Interviewer: The target is Peptidase M4 from Oceanospirillales: MPYLVKTLLLSLVCFAVGANADPQDKVDPDSAAELVDKGLIVSLDQLLAQHSVLTRNRMLDLELEQSDGEFTYEIEVLHADGHVSEYEFDAVTGELLQEVFGE

The starting design is a 64-residue minibinder: MEEFTEELIERILELAKKKGEEPLLEYYEEIKNLSDEEKKKKFKFFLYLYFPDNEEFRNLVKEQ

Co-folded model of the target and the binder:
Amino acid sequence: MPYLVKTLLLSLVCFAVGANADPQDKVDPDSAAELVDKGLIVSLDQLLAQHSVLTRNRMLDLELEQSDGEFTYEIEVLHADGHVSEYEFDAVTGELLQEVFGE
Amino acid sequence: MEEFTEELIERILELAKKKGEEPLLEYYEEIKNLSDEEKKKKFKFFLYLYFPDNEEFRNLVKEQ
């Protein structure tokens, strides 16, 4: 019985260390520019060219985030009818991953 | 370390008008009423992602 408790506690500690990635890490501007320059992510102008919804509507906010080694553009858009959407794009491919309505 | 001054933002917007960079001008209109610190941070972020290869804009920023 004592060994089972010790093993469980050790496993819990090791698991906690492995989960230190913050899913909401914002990428600073200089790092973002370097990623684009190295071709690791698409530039915003390339993303706009791939997705007309971003140019036909008003962009309210732009963020680049990193989680578990993945980069995501997060863009908030005001539509002509007045509703707000948040789009998430794979920053490496420019592919739309998710749309979240702001209502 | 690299703070965008209001003067620098005005110079960048002037260049954007001259070059016809409507997305940058439109985004600034959305953020201009935020706190000065948040406005400058968002503006810098958009500029660096939108114009990664635009040497004129990057040179203007480097003058700071």

Where do they meet?

Designer: The site includes a helical stretch of the target from P29 to D37, another bearing L44, D45 and L48, and a strand from R58 to L64, with Y73 nearby. It mixes hydrophobic side chains with acidic ones. The binder lays its third helix across this surface, while its second helix meets the strand. Every structure and binding outcome here comes from computed models of the complex, with nothing measured.

Interviewer: What does L49P do in the binder's third helix?

Designer: Predicted binding is greatly reduced. In the parent sequence, L49 rests against target A32, L62 and Y73, and its backbone hydrogen bonds to that of target L44. With proline, the binder cannot be placed reliably. Proline lacks an amide hydrogen and strains helices, so it may disrupt both the backbone contact and the hydrophobic fit. Leucine stays.

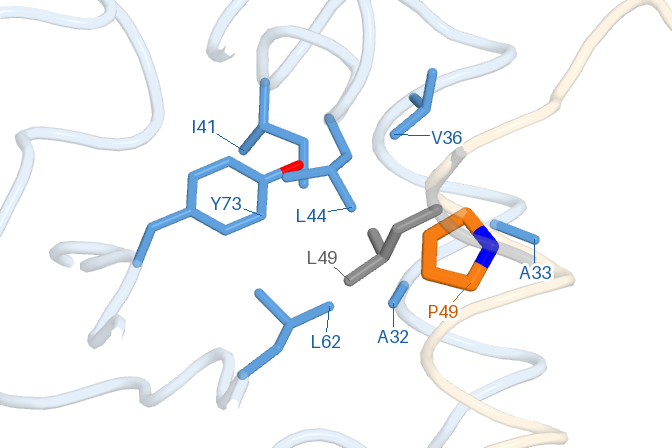
L49P is overlaid on the parent's pose, with the old side chain gray, the new one orange and target residues, including A32, L44, L62 and Y73, blue. Each close-up shows one of several predicted models, with close polar atoms joined by dashes; the text goes by what most predictions agree on, which may be fewer bonds.

Interviewer: And Y27E, in the second helix?

Designer: This candidate scores far below the parent sequence. Binder Y27 lies against target M59 and D61 and hydrogen bonds to the backbone of target L62. Glutamate yields no trustworthy complex, plausibly because it removes the ring and brings a negative charge toward D61.

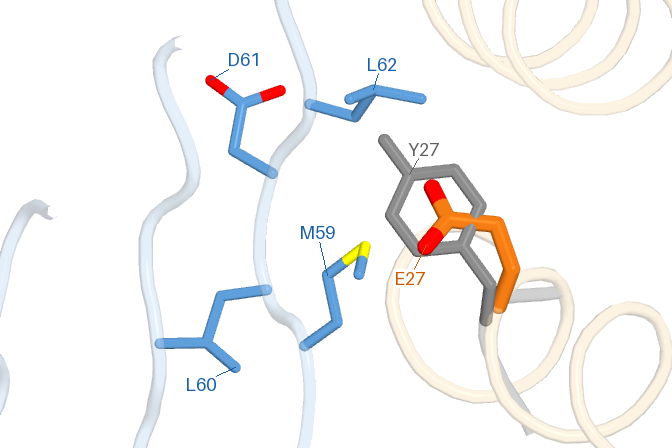
Y27E is shown on the parent's pose beside target M59, L60, D61 and L62.

Interviewer: What about E2D, near the binder's amino terminus?

Designer: Predicted binding is essentially unchanged. Binder E2 sits in a loop near the like-charged target D30, while the shorter aspartate has no lasting contact. Binder D53 also ceases to lie near target D37. Easing these possible repulsions brings no evident gain, so the change is left out.

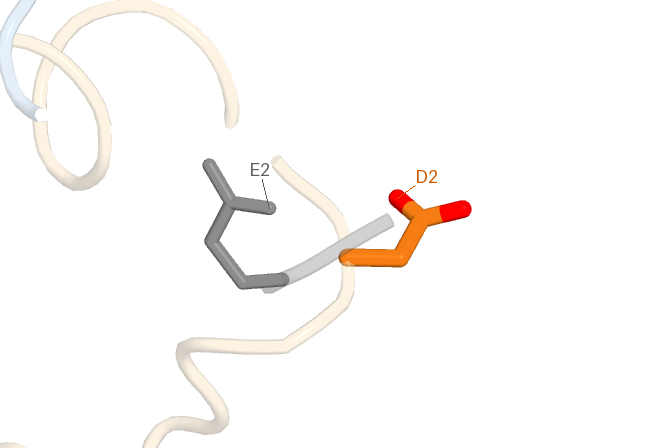
E2D is shown with the old binder laid onto the new pose and no target residue close enough to draw.

Interviewer: How does Y27F fare?

Designer: It scores about level with the parent sequence, which is retained. Phenylalanine loses the hydrogen bond but still covers target M59 and D61. Elsewhere, binder K41 reaches target P29, binder K42 pairs with target E63, and binder L49 leaves target L62. The tyrosine hydroxyl appears dispensable when the ring remains.

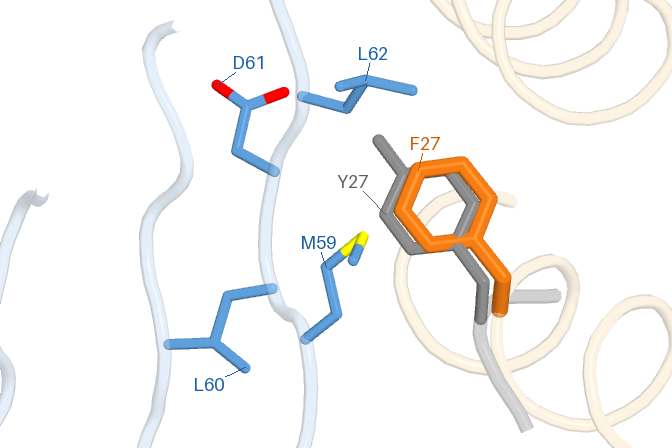
Y27F appears with target M59, L60, D61 and L62.

Interviewer: What happens with E2L?

Designer: Predicted affinity holds about steady. Leucine removes the negative charge near target D30 but finds no stable partner, again suggesting that this repulsion costs little. The binder keeps E2.

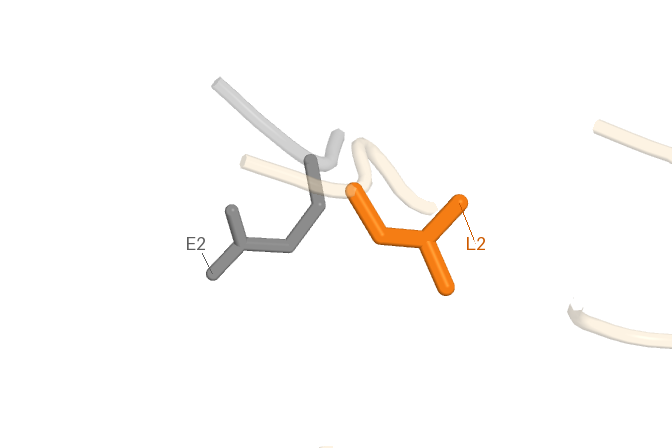
E2L is shown with the old binder laid onto the new pose and no target residue within drawing range.

Interviewer: And Y27A?

Designer: It is predicted to diminish binding sharply, and is set aside. Alanine cannot span target M59 and D61 as the ring does, and no dependable binding position emerges. Since alanine adds no charge, losing the ring seems sufficient to do the damage.

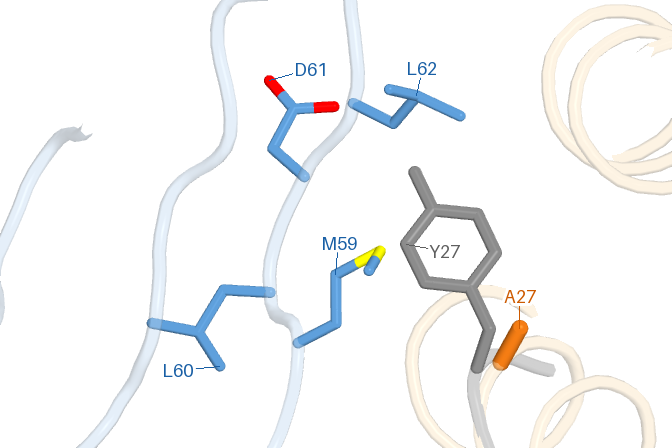
Y27A is drawn alongside target M59, L60, D61 and L62.

Interviewer: Back in the third helix, what does F45L do?

Designer: Predicted binding is improved. Binder F45 touches target D28, P29, A32, L62, E63 and L64, whereas leucine retains only P29. Binder K42 also gains a salt bridge to target E63. Perhaps the smaller side chain relieves crowding and lets that pair form, although the contacts do not establish this. F45L enters the parent sequence.

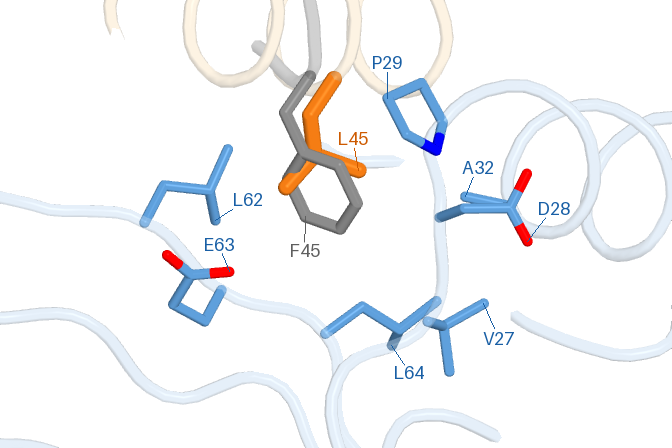
F45L is shown among target residues including P29, A32, L62, E63 and L64.

Interviewer: What about its neighbor on the binder, with K44L?

Designer: There is little change in predicted binding. Binder K44 touches target P29 and, in this parent sequence, forms a salt bridge with target D30. Leucine keeps only the P29 contact. Meanwhile, binder L45 reaches target L62, binder R58 pairs with target D37, and binder P23 leaves target L48. The lost bridge may be unimportant or offset by these shifts. Lysine stays.

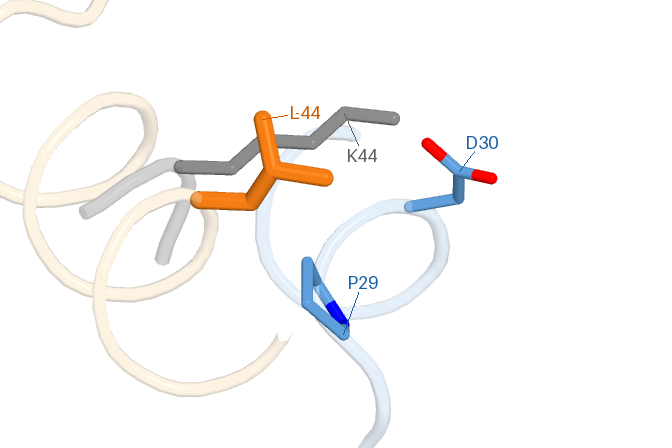
K44L appears beside target P29 and D30.

Interviewer: How does M1S turn out?

Designer: Predicted affinity increases. Neither methionine nor serine holds a steady contact with the target in this comparison. Binder R58 gains a salt bridge to target D37, but that also appears with K44L without a net benefit, so the contacts leave the gain unexplained. M1S is carried forward with F45L.

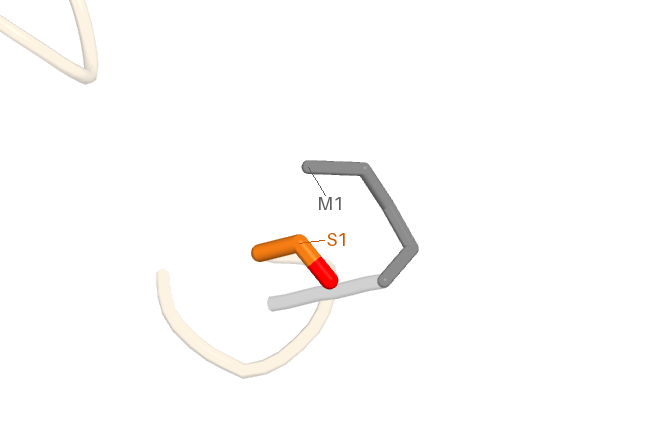
M1S is shown with no target residue near enough to draw.

Interviewer: And L47H, in the third helix?

Designer: This candidate scores above the parent sequence and replaces it. Neither leucine nor histidine engages the target consistently, but binder L45 now meets target L62. The effect may be indirect, through a shift in how the helix sits.

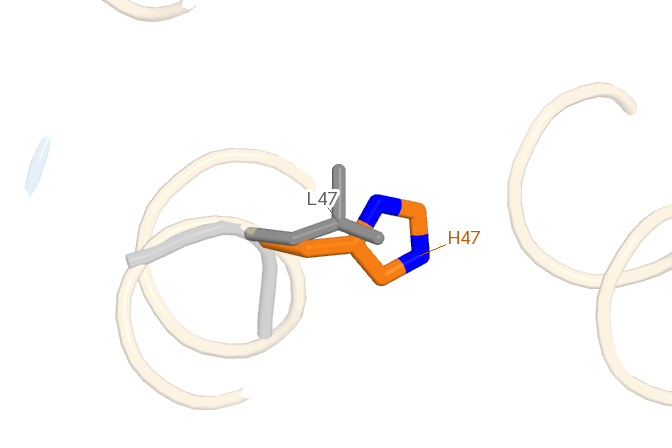
L47H is shown with no target residue within drawing range.

Interviewer: With those changes in place, what does Y27D do?

Designer: Predicted affinity decreases steeply, so tyrosine stays. Its contacts with target M59, D61 and L62 give way to a complex too uncertain to interpret. Aspartate is short and acidic, probably a poor substitute for a broad ring beside D61.

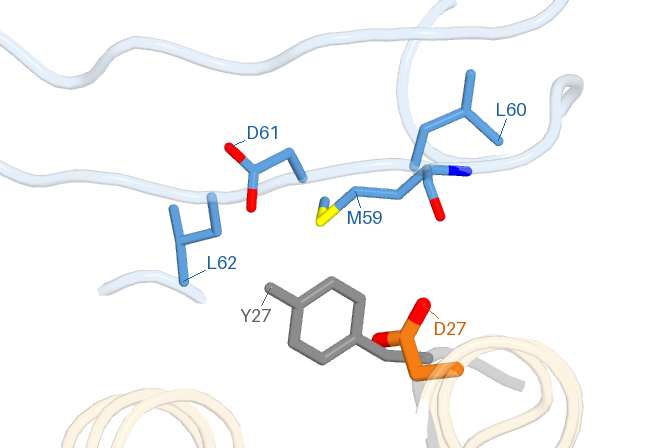
Y27D is overlaid on the parent's pose with target M59, L60, D61 and L62.

Interviewer: And the opposite charge, Y27R?

Designer: It also scores far below the parent sequence and is dropped. Arginine could in principle pair with target D61, yet no reliable arrangement emerges. Length and complementary charge apparently cannot replace the aromatic face against the strand.

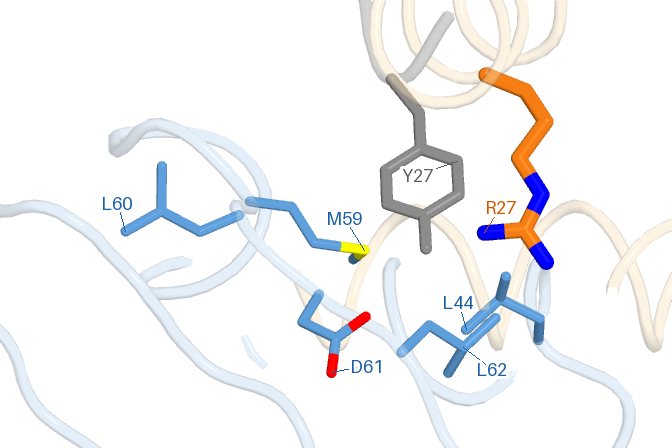
Y27R is overlaid on the parent's pose with target L44 and M59 through L62.

Interviewer: What does E2D do in the current parent sequence?

Designer: This time predicted binding is reduced. Glutamate only grazes target D30, aspartate makes no persistent contact, and binder Y48 gains a contact with D30. These differences do not readily explain the loss, but a change that is neutral in one sequence need not be neutral in another. E2 remains.

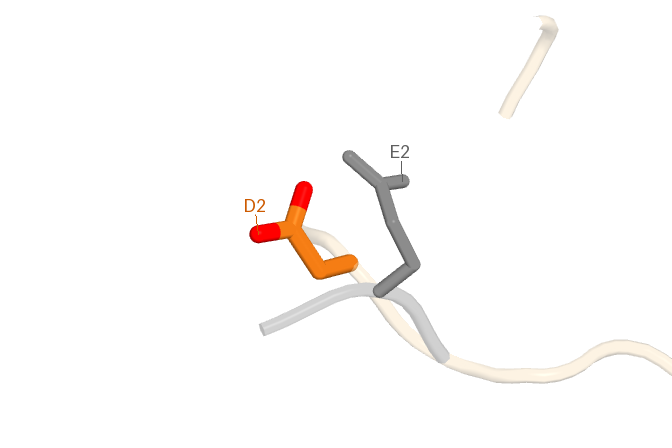
E2D appears with no target residue close enough to include.

Interviewer: How about K44W?

Designer: It is predicted to diminish binding greatly. Tryptophan keeps the contact with target P29 and loses the salt bridge to target D30. Leucine does the same without penalty in an earlier parent sequence, so the bridge alone is an unlikely explanation. The bulky indole may fit poorly here, and lysine is kept.

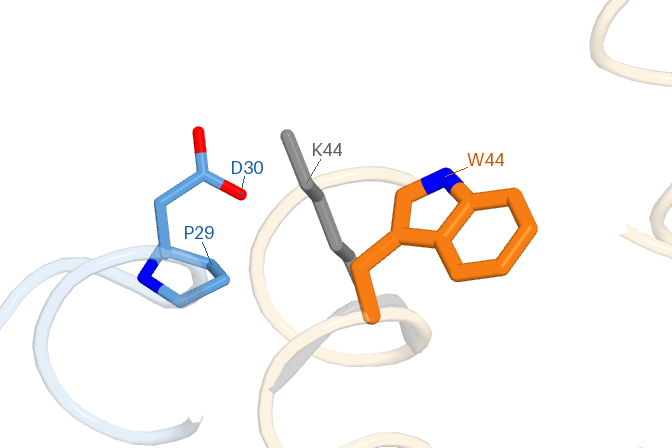
K44W is drawn next to target P29 and D30.

Interviewer: What does Y27F do in this background?

Designer: Predicted binding is again about the same. Phenylalanine lies against target M59, D61 and L62 without the backbone hydrogen bond, supporting the inference that the ring is what matters. The parent sequence keeps tyrosine.

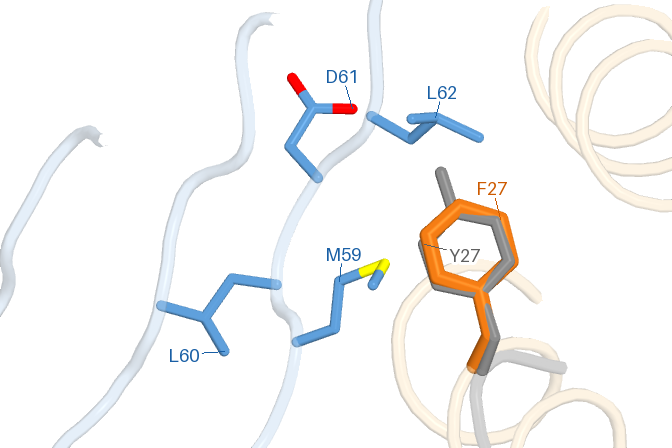
Y27F is shown against target M59, L60, D61 and L62.

Interviewer: And R58Q, in the binder's fourth helix?

Designer: The change is predicted to boost binding, and it is kept. Binder R58 forms a salt bridge with target D37, while glutamine has no regular partner on the target. The contacts do not explain the gain, though in general a surface salt bridge can cost as much in lost hydration and flexibility as it returns.

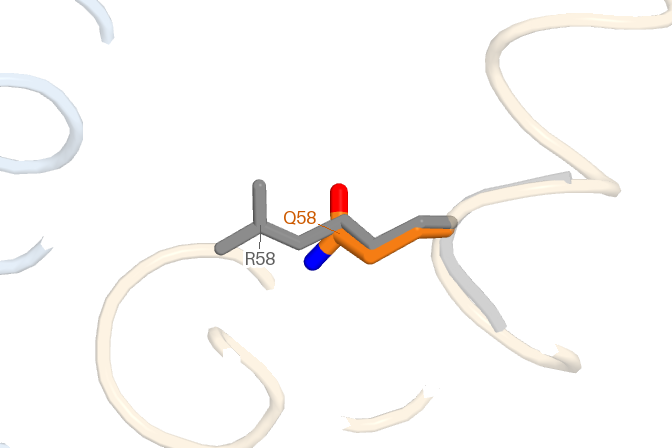
R58Q is shown with the old binder laid onto the new pose and no target residue near enough to draw.

Interviewer: Which candidate ranks highest overall?

Designer: The one combining M1S, F45L, L47H and R58Q: SEEFTEELIERILELAKKKGEEPLLEYYEEIKNLSDEEKKKKFKLFHYLYFPDNEEFQNLVKEQ

It scores far above the starting design, and its interface is predicted with confidence. In this model, binder S1 also hydrogen bonds to target D30.

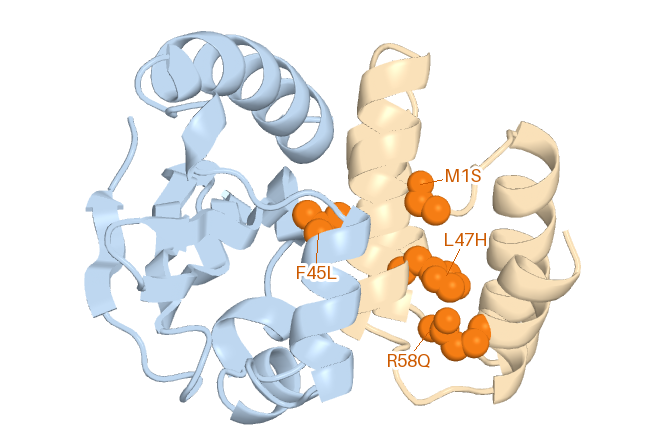
The whole complex shows the target in pale blue and the binder in pale orange, with side chains that differ from the start as orange spheres.

Interviewer: What does this target want from a binder?

Designer: The predictions favor an aromatic ring, tyrosine or phenylalanine, at binder position 27, against target M59 and D61. They favor leucine over phenylalanine at binder position 45, by target P29 and L62, and leucine over proline at 49, by target A32 and Y73.

Binder F46, Y48, Y50 and P52 extend the hydrophobic contact. Around them, binder E30 pairs with target R58, and binder K42 with target D61 and E63. None of these is varied, so their roles rest on modelled contacts alone. Outside that core, the predictions prefer the polar binder residues S1, H47 and Q58, for less certain reasons.

The binder changes to avoid are alanine or charged residues at 27, proline at 49, tryptophan at 44 and, in the later background, aspartate at 2. Nor should a contact be assumed to help simply because it is there: predicted binding improves at positions 45 and 58 with side chains that touch less of the target.